The target is the CMP/dCMP-type deaminase domain-containing protein from Mycobacterium.

Target sequence: MSPSAPAMLDVAFEEARFGLDEGGIPIGAALFTADGGLLGRGRNRRVQQGDPSLHAEVDAFRAAGRQRDYRSTVMVTTLSPCWYCSGLVRQFKIGALVVGESRTFSGGHEWLAQHGVTVTVVDDPRCTQMMSAFIVEHPELWHEDIGRAP

Starting minibinder sequence: NLSYEEKKEIVLKYLKILFDEGYKVKAHETESGFAFAAFSKDRKNVEGGFSDENLVTAALEAIIEVYKKR

Modelled complex:
């Protein structure tokens, strides 16, 4: 039986919470097989590792290690993926995307839906609330991660 | 469904109560909308809210979450 979108999102949310506790941007992600096997999980590490390219989706994708085929996998993220993370999903033909919320930021999830990715937006208030609290406390870190002036 | 004025009255009433309890609040406008957060005086409890419409609605979301924990 395939896992539900909320159950997969719980894994990503836990990563986001770990990131927040570390002083980072609270965005988490995970990659699953179609039947619910966890392949990798990760979180935004731009602050923790000083690497602006380490978004949650990239971190989870790297943690999954080399896969021979991504077409039946599910990427789960607490926040709508930015443009290059959306590009990662499309480049490797990840078949499905689960998005925790797209209110605080709306990136490429609609574009992915137009190009054959099965997209589910959960609109989980836990994700929105945690991100909103971070934005008001550390707007400079958030602006830096989305290429905005302070 | 609440009107803007009804939301504003609720927000002002409950923010006064939270301020009396030592809460602090912060808000930030982004291009996606308004983020709001309420912080307990020891900062161990933080609740956020967001609205693409107005700050009052974002504040109301945060306030609702504070009271859901009680």
């Amino acid at each position: 039986m395939s896992p539900s979108a909320p159950a997969m999102l719980d894994v990503a949310f836990e990563e986001a919470r770990f990131g927040l506790d570390e002083g980072g941007i609270p965005i988490g992600a995970a990659l699953f097989t179609a039947d619910g096997g966890l392949l990798g999980r990760g979180r935004n590490r731009r602050v923790q590792q000083g690497d602006p390219s380490l978004h949650a989706e990239v971190d989870a994708f790297r943690a999954a290690g080399r896969q021979r085929d991504y077409r039946s996998t599910v990427m789960v993220t607490t926040l709508s993926p930015c443009w290059y993370c959306s590009g990662l999903v499309r480049q490797f033909k990840i078949g499905a995307l689960v998005v925790g919320e797209s209110r605080t930021f709306s990136g490429g999830h609609e574009w992915l839906a137009q190009h054959g990715v099965t997209v589910t937006v959960v609109d989980d208030p836990r994700c929105t609330q945690m991100m909103s609290a971070f934005i008001v406390e550390h707007p400079e870190l958030w602006h830096e991660d989305i290429g905005r002036a302070p | 469904n609440l009107s803007y004025e009804e939301k504003k009255e609720i927000v002002l009433k409950y923010l006064k109560i939270l301020f009396d309890e030592g809460y602090k609040v912060k808000a930030h406008e982004t291009e996606s909308g308004f983020a709001f957060a309420a912080f307990s005086k020891d900062r161990k409890n933080v609740e956020g809210g967001f609205s693409d419409e107005n700050l009052v609605t974002a504040a109301l979301e945060a306030i609702i979450e504070v009271y859901k924990k009680r």

Every structure and binding effect described here is a computer prediction, and none has been measured.

The first trial, A27Y/F39E, is predicted to be neutral. Binder position 27, on the first strand, only grazes the target's Val136 as either alanine or tyrosine. On the second strand, Phe39 lies against the target's Val136 and Glu137, and the glutamate replacing it puts like charges close together. That should cost something, but the binder's Ala37 now reaches Val136 and its Glu47 hydrogen bonds to the target's Gln129, which may compensate. The starting design remains the parent sequence.

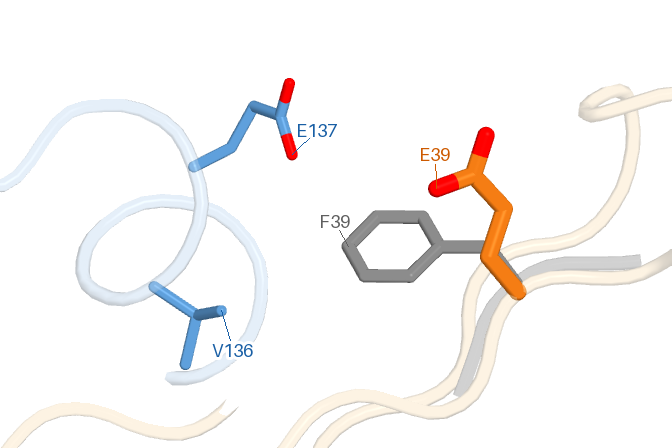
F39E beside the target's Val136 and Glu137, with the old side chain in gray, the new one in orange and target residues in blue. The close-ups each come from a single predicted structure, whose polar contacts are dashed; the text follows the consensus of the predictions, so the two can differ.

Next comes Y14K, which is predicted to be beneficial. This position is in the binder's first helix, and neither tyrosine nor lysine makes a lasting contact with the target, so the interface does not explain the gain. Lys14 is carried forward in the new parent sequence.

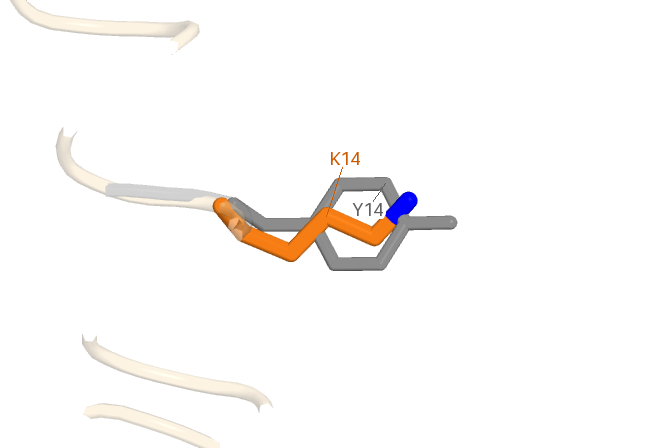
Y14K, with no target residue near enough to be drawn.

With A35F, the binder is much less likely to bind, by the model. Ala35, on the second strand, sits against Ser132 and Ile135 in a target helix. Phenylalanine keeps both and reaches the target's Thr104, but the binder's His28 leaves Ile135 and the backbone of its Gly49 loses a hydrogen bond to Ser132. A bulky, wholly nonpolar ring may fit poorly between these partly polar neighbors.

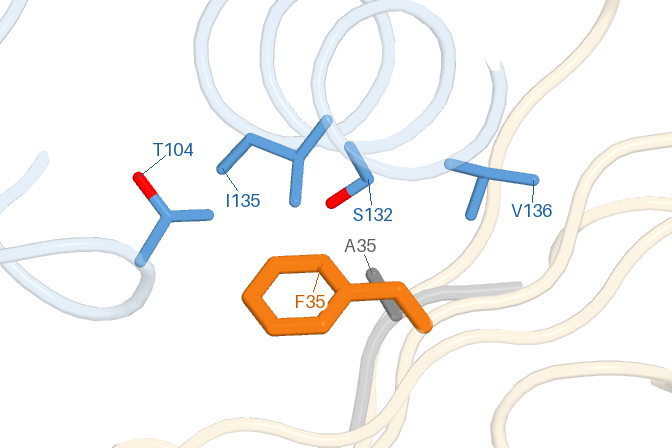
A35F among the target's Thr104, Ser132, Ile135 and Val136.

The F39R/Y67F variant is predicted to bind more weakly. Arg39 forms a salt bridge with the target's Glu137, but it gives up the phenylalanine's contact with Val136, and the binder's Arg43 loses its own bridge to Glu137. One ion pair thus seems merely to replace another. The Gly49 hydrogen bond goes too, while position 67, in the binder's second helix, stays clear of the target.

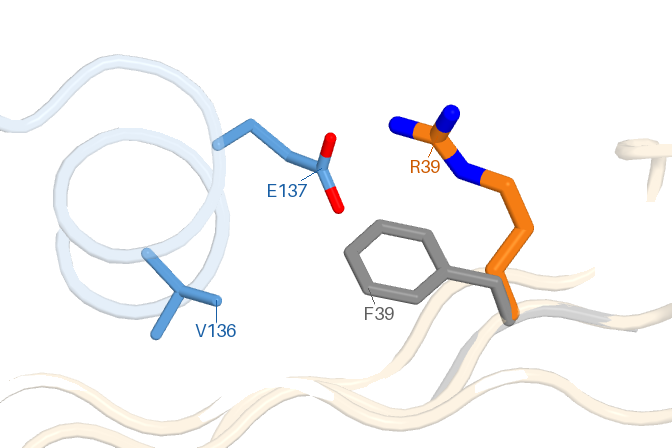
F39R with the target's Val136 and Glu137.

The following trial combines K26Y/A27Y/S32K/E47L and is predicted to be deleterious. Both tyrosines meet the target's Val136 much as their predecessors do, and Leu47, like the glutamate, hardly reaches the target's Gln129. The clearest change is in a binder loop, where Ser32 hydrogen bonds to the backbone of the target's Thr104 and the longer lysine only skims that region. Hydrogen bonds from the binder's His28 to the target's His143, and from its Glu65 to Gln129, also disappear. These losses may matter, but no mutation is isolated.

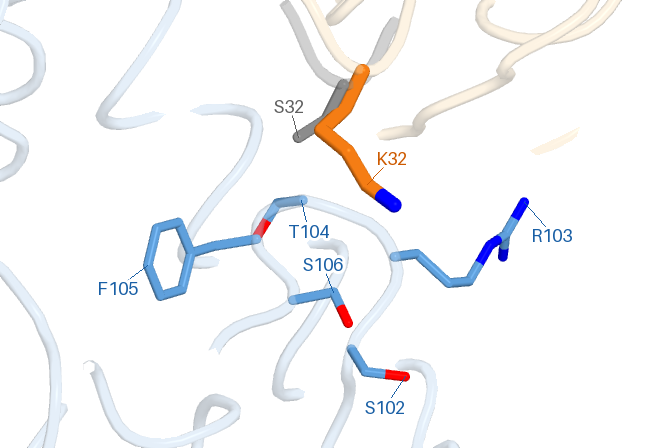
S32K along the target's Ser102, Arg103, Thr104, Phe105 and Ser106.

For H28Y/A35F, the model makes binding far less likely. In the parent sequence, His28 on the first strand covers the target's Ile135, Val136 and Pro139 and hydrogen bonds to His143. The variant has no reliable bound structure, so its contacts cannot be read. Since A35F does badly alone, this tells us little about Tyr28.

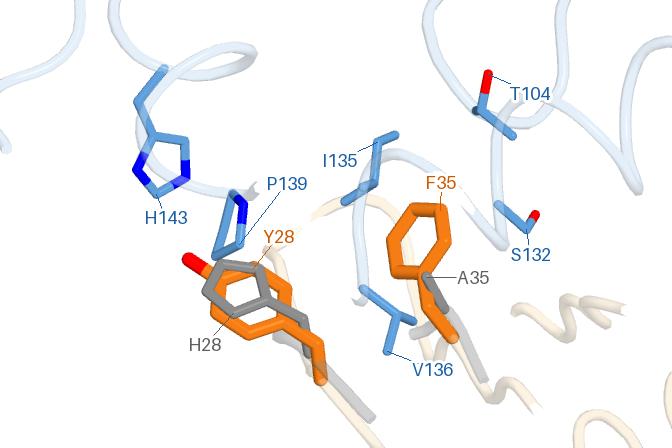
H28Y and A35F with the target's Thr104, Ser132, Ile135, Val136, Pro139 and His143.

H28Y/A37F/G49F/F50N is predicted to be strongly deleterious, and the model cannot place it with confidence. In the parent sequence, Ala37 rests on the target's Ala133 and the Gly49 backbone bonds to the target's Ser132, while Phe50, on the third strand, lies over the target's Arg103 and Thr104. Putting rings where small residues approach the target helix could hold the binder's sheet away from it, although four simultaneous changes leave the cause open.

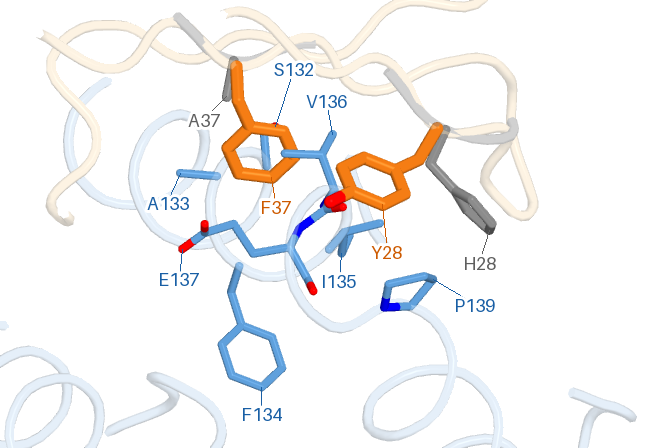
H28Y and A37F, overlaid on the parent's pose, with the target's Ser132 through Glu137 and Pro139.

We turn to H28I/T30V/E31W/R43N, which is predicted to bind much more weakly. Again no trustworthy complex emerges. The mutations remove the hydrogen-bonding ring of His28, the lightly engaged Thr30, and two charged loop residues: Glu31, which lies against the target's Arg148, and Arg43, which pairs with the target's Glu137. Losing polar partners at several sites at once is a plausible explanation.

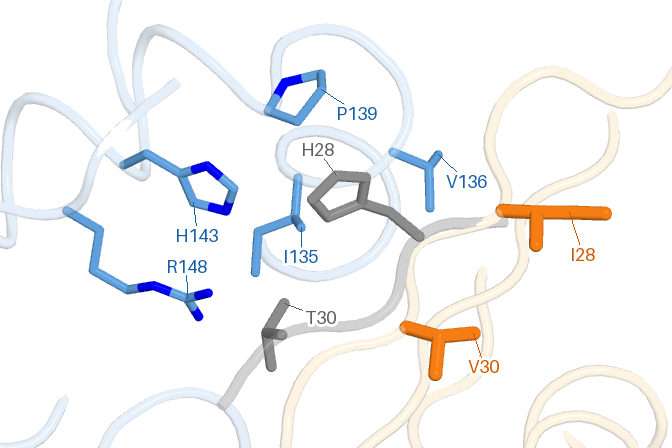
H28I and T30V, superimposed on the parent's pose, near the target's Ile135, Val136, Pro139, His143 and Arg148.

The pair H28Y/F39R is far less likely to bind, by the model. Tyr28 sits against the target's Val136, Pro139 and His143 and hydrogen bonds to the last, but neither it nor the binder's Ala35 holds on to the target's Ile135. Arg39 again takes over the target's Glu137 from Arg43. The uncovered hydrophobic side chain and the exchanged salt bridge could both contribute.

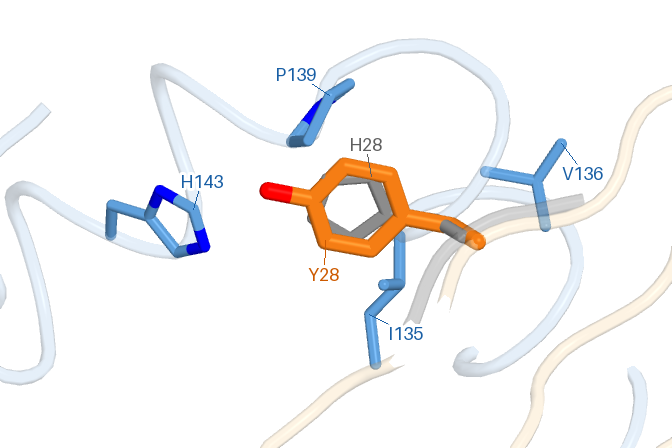
H28Y with the target's Ile135, Val136, Pro139 and His143.

Then we have A27N/H28Y/L60Y/Y67F, and the predicted effect is beneficial. Here Tyr28 keeps all the histidine's contacts, including the target's Ile135 and the hydrogen bond to His143, and also lies against His143. Tyrosine suits such a site, offering a ring for the nonpolar residues and a hydroxyl for a polar partner. Asn27 only brushes the target's Val136, and binder helix positions 60 and 67 make no persistent contact. Tyr28 is the visible change, but given its earlier showings, the credit belongs to the combination. All four mutations enter the parent sequence.

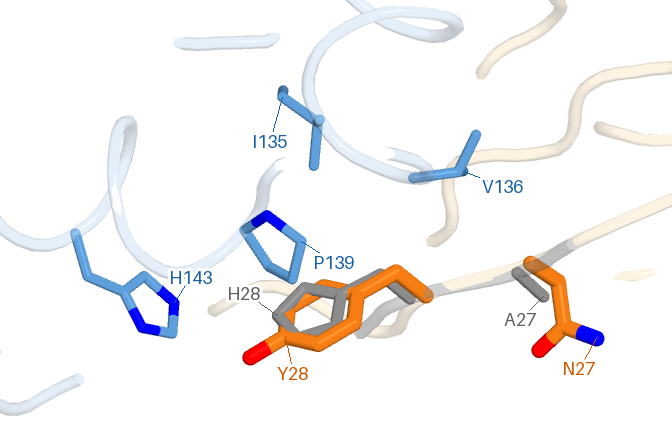
H28Y and A27N beside the target's Ile135, Val136, Pro139 and His143.

K26D/A37V/G48S/E65K is predicted to bind far more weakly, and its placement on the target is uncertain. It reverses the charges of Lys26, which rests on the target's Val136, and Glu65, which rests on the target's Gln129. It also enlarges Ala37 and Gly48, both facing the target's Ala133. Crowding there, or an aspartate near the target's Glu137, might be responsible.

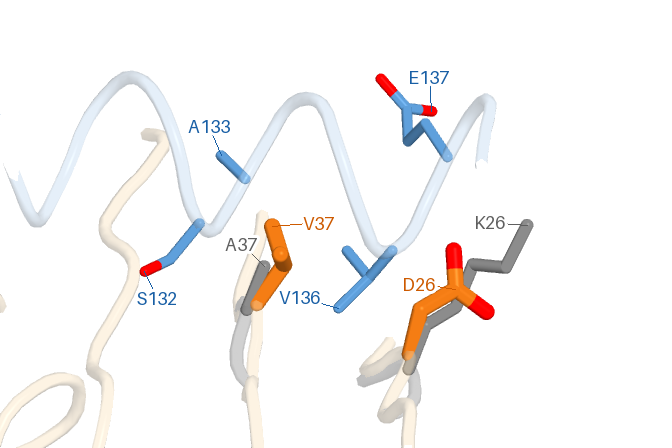
A37V and K26D, laid onto the parent's pose, with the target's Ser132, Ala133, Val136 and Glu137.

With A35H/F39H, the binder is predicted to bind more tightly. His35 keeps the alanine's contacts with the target's Ser132 and Ile135, extends to Thr104 and hydrogen bonds to Ser132. Phenylalanine reaches the same residues but cannot make that bond, which suggests that the polarity of the ring matters. His39, meanwhile, retains only a glancing contact with the target's Glu137.

The surroundings shift as well. The binder's Ser32 settles against Thr104 and its Phe50 against the target's Thr128, while the backbone hydrogen bonds of Gly49 and Phe50 are lost, as is a salt bridge from its Glu61 to the target's Arg103. Neither mutation is tested alone, and both join the parent sequence.

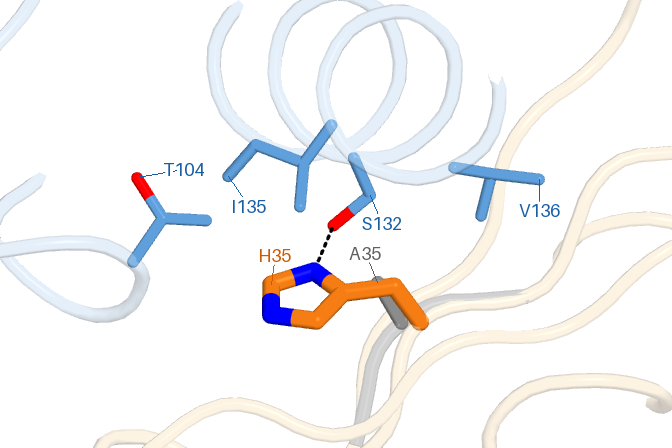
A35H among the target's Thr104, Ser132, Ile135 and Val136.

The model finds T30I/S51T much less likely to bind and gives it no dependable pose. The binder's Thr30 and Ser51 are strand residues that only graze the target's Ile135 and Arg103, respectively. Such light contacts do not account for so large a drop.

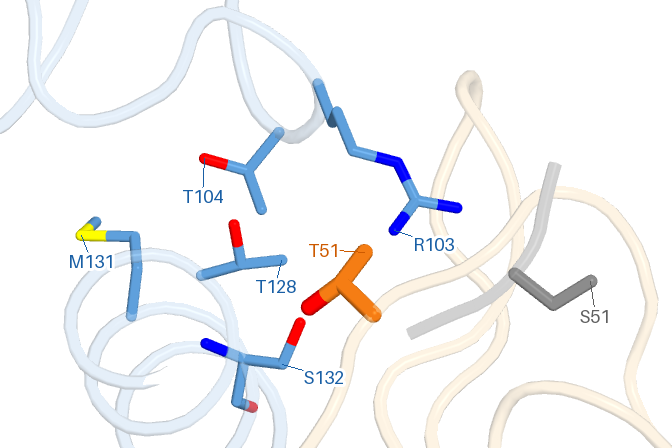
S51T, overlaid on the parent's pose, with the target's Arg103, Thr104, Thr128, Met131 and Ser132.

Next is N27A/H35L, predicted to be strongly deleterious. Position 27 remains marginal. Leu35 lies against the target's Ser132, Ile135 and Val136, but lacks the histidine's hydrogen bond and its reach to Thr104. A new salt bridge from the binder's Lys26 to the target's Glu137 does not rescue it. As with phenylalanine, hydrophobic bulk at position 35 appears to be a poor substitute for a polar ring.

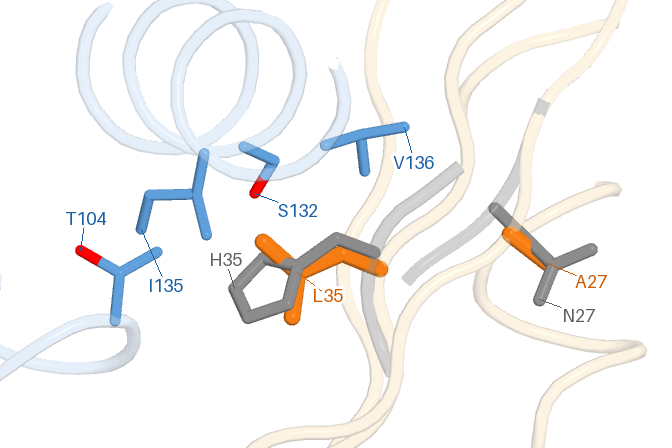
H35L and N27A with the target's Thr104, Ser132, Ile135 and Val136.

For K26I/G48Y, binding is predicted to be much weaker, and no convincing complex forms. Isoleucine replaces the flexible lysine that lies on the target's Val136. Gly48 on the third strand only just meets the target's Gln129 and Ala133, and there may be no room for a tyrosine, though the two effects cannot be separated.

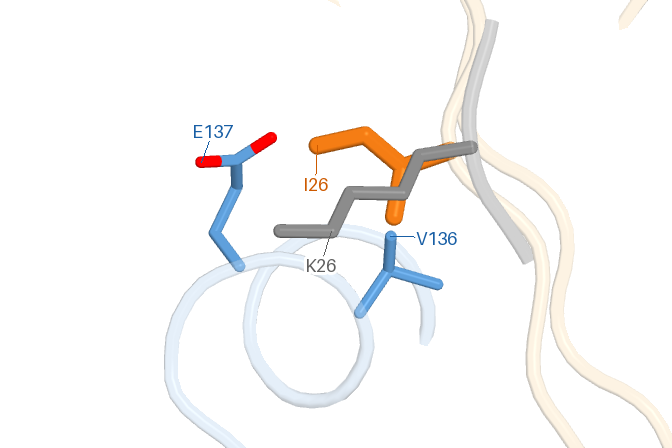
K26I, superimposed on the parent's pose, beside the target's Val136 and Glu137.

The single mutation D52A makes binding far less likely, by the model. Asp52 sits in a binder loop, in faint contact with the target's Arg103, and alanine loses that touch. Farther away, the binder's His35 lets go of the target's Ser132 and its Ser32 no longer presses against Thr104. New contacts from binder residues Lys26, Val46 and Phe50 do not make up for this. The aspartate may help position the binder, through its charge or by shaping the loop.

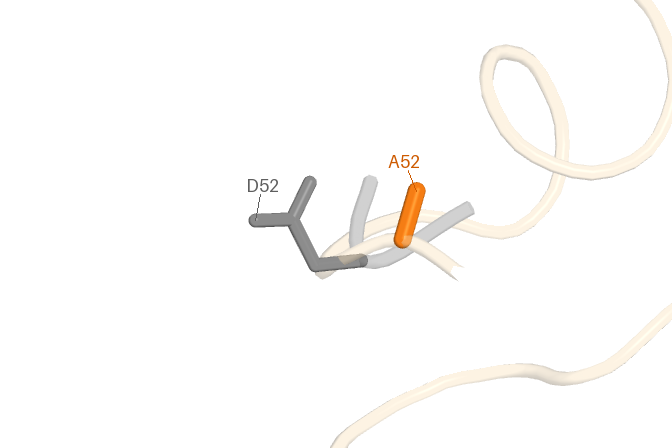
D52A, with no target residue close enough to show.

H35A/G48S is predicted to be highly deleterious. Ala35 retains only the target's Ser132, without a hydrogen bond. Ser48 bonds to the backbone of the target's Gln129 and contacts Ser132 and Ala133, and the binder's Phe50 and Glu61 regain their polar links to the target's Arg103. However, Ala37 comes away from Ala133, and Phe50 from the target's Thr128. The new bonds seem not to repay the loss of the histidine and the altered fit.

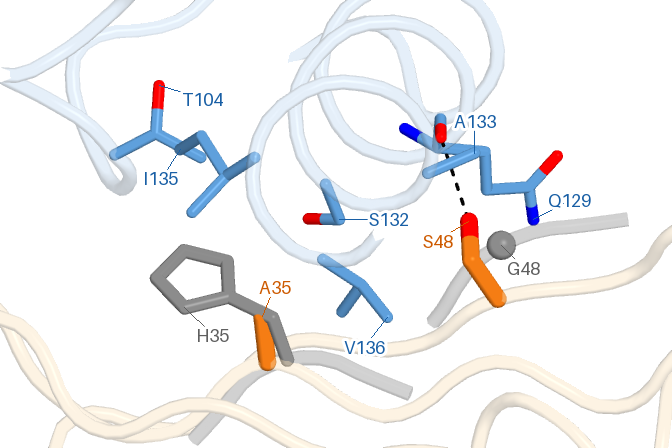
H35A and G48S with the target's Thr104, Gln129, Ser132, Ala133, Ile135 and Val136.

For E61R, the predicted effect is neutral. In this parent sequence, Glu61 on the second helix no longer pairs with the target's Arg103, and both glutamate and arginine merely brush the target's Gln129. That probably explains why reversing the charge matters so little. The parent sequence keeps Glu61.

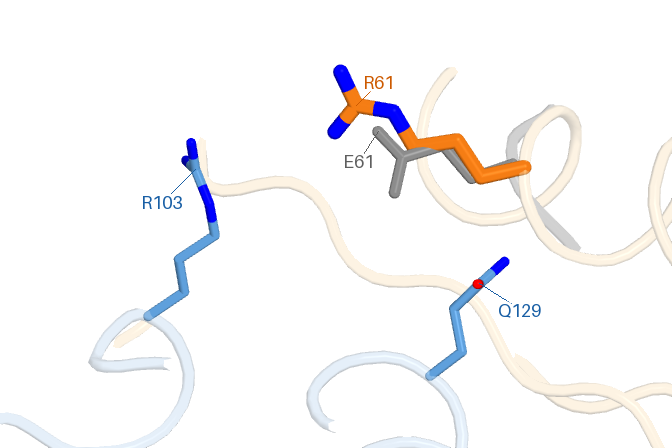
E61R near the target's Arg103 and Gln129.

F50T is predicted to bind much more weakly. Phe50 spreads across the target's Arg103, Thr104 and Thr128. Threonine keeps the latter two and adds hydrogen bonds to the Arg103 backbone region and to the target's Ser132, and the Glu61 salt bridge returns. Yet the ring's contact with Arg103 is gone, and the binder's His35 loses Ser132. Thr50 may compete for that serine while covering less surface.

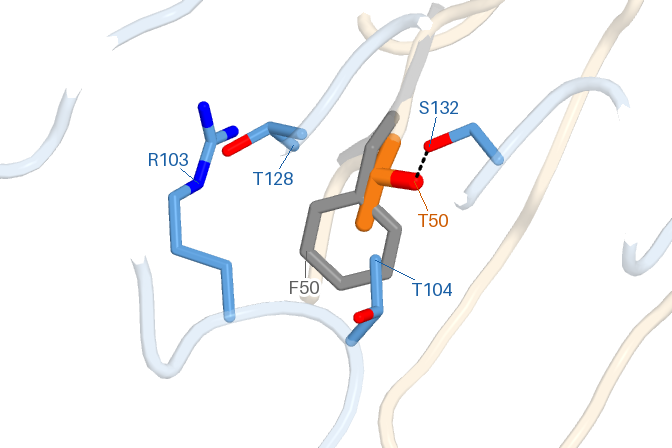
F50T with the target's Arg103, Thr104, Thr128 and Ser132.

The best design is therefore the parent sequence established by A35H/F39H. It carries Y14K/A27N/H28Y/A35H/F39H/L60Y/Y67F and is predicted to bind much more tightly than the starting design, with a confidently modelled interface.

Final sequence: NLSYEEKKEIVLKKLKILFDEGYKVKNYETESGFHFAAHSKDRKNVEGGFSDENLVTAAYEAIIEVFKKR

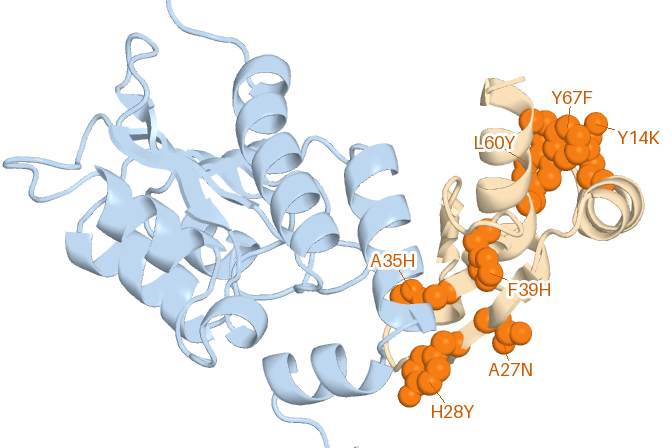
The final complex, with the target in pale blue, the binder in pale orange and side chains that differ from the start as orange spheres.

For this target, the predictions favor a binder sheet lying close against the helical stretch from Thr128 to Val136. They favor histidine at binder position 35, hydrogen bonding to the target's Ser132 while touching Thr104 and Ile135. Two aromatic residues flank it: Tyr28 over the target's Val136, Pro139 and His143, and Phe50 over its Arg103, Thr104 and Thr128. Binder positions 37, 48 and 49 appear best kept small, although the evidence comes from combined mutations.

Around the edge, the favored design uses Ser32 to bond to the target's Thr104 backbone, Glu31 to pair with its Arg148 and Arg43 to pair with its Glu137. Lys26 and Glu65 lay their long side chains on the target's Val136 and Gln129, and Asp52 is worth keeping despite its slight contact. The predictions argue against purely hydrophobic bulk at position 35, an arginine at 39 that competes for Glu137, and trading the ring at 50 for additional hydrogen bonds.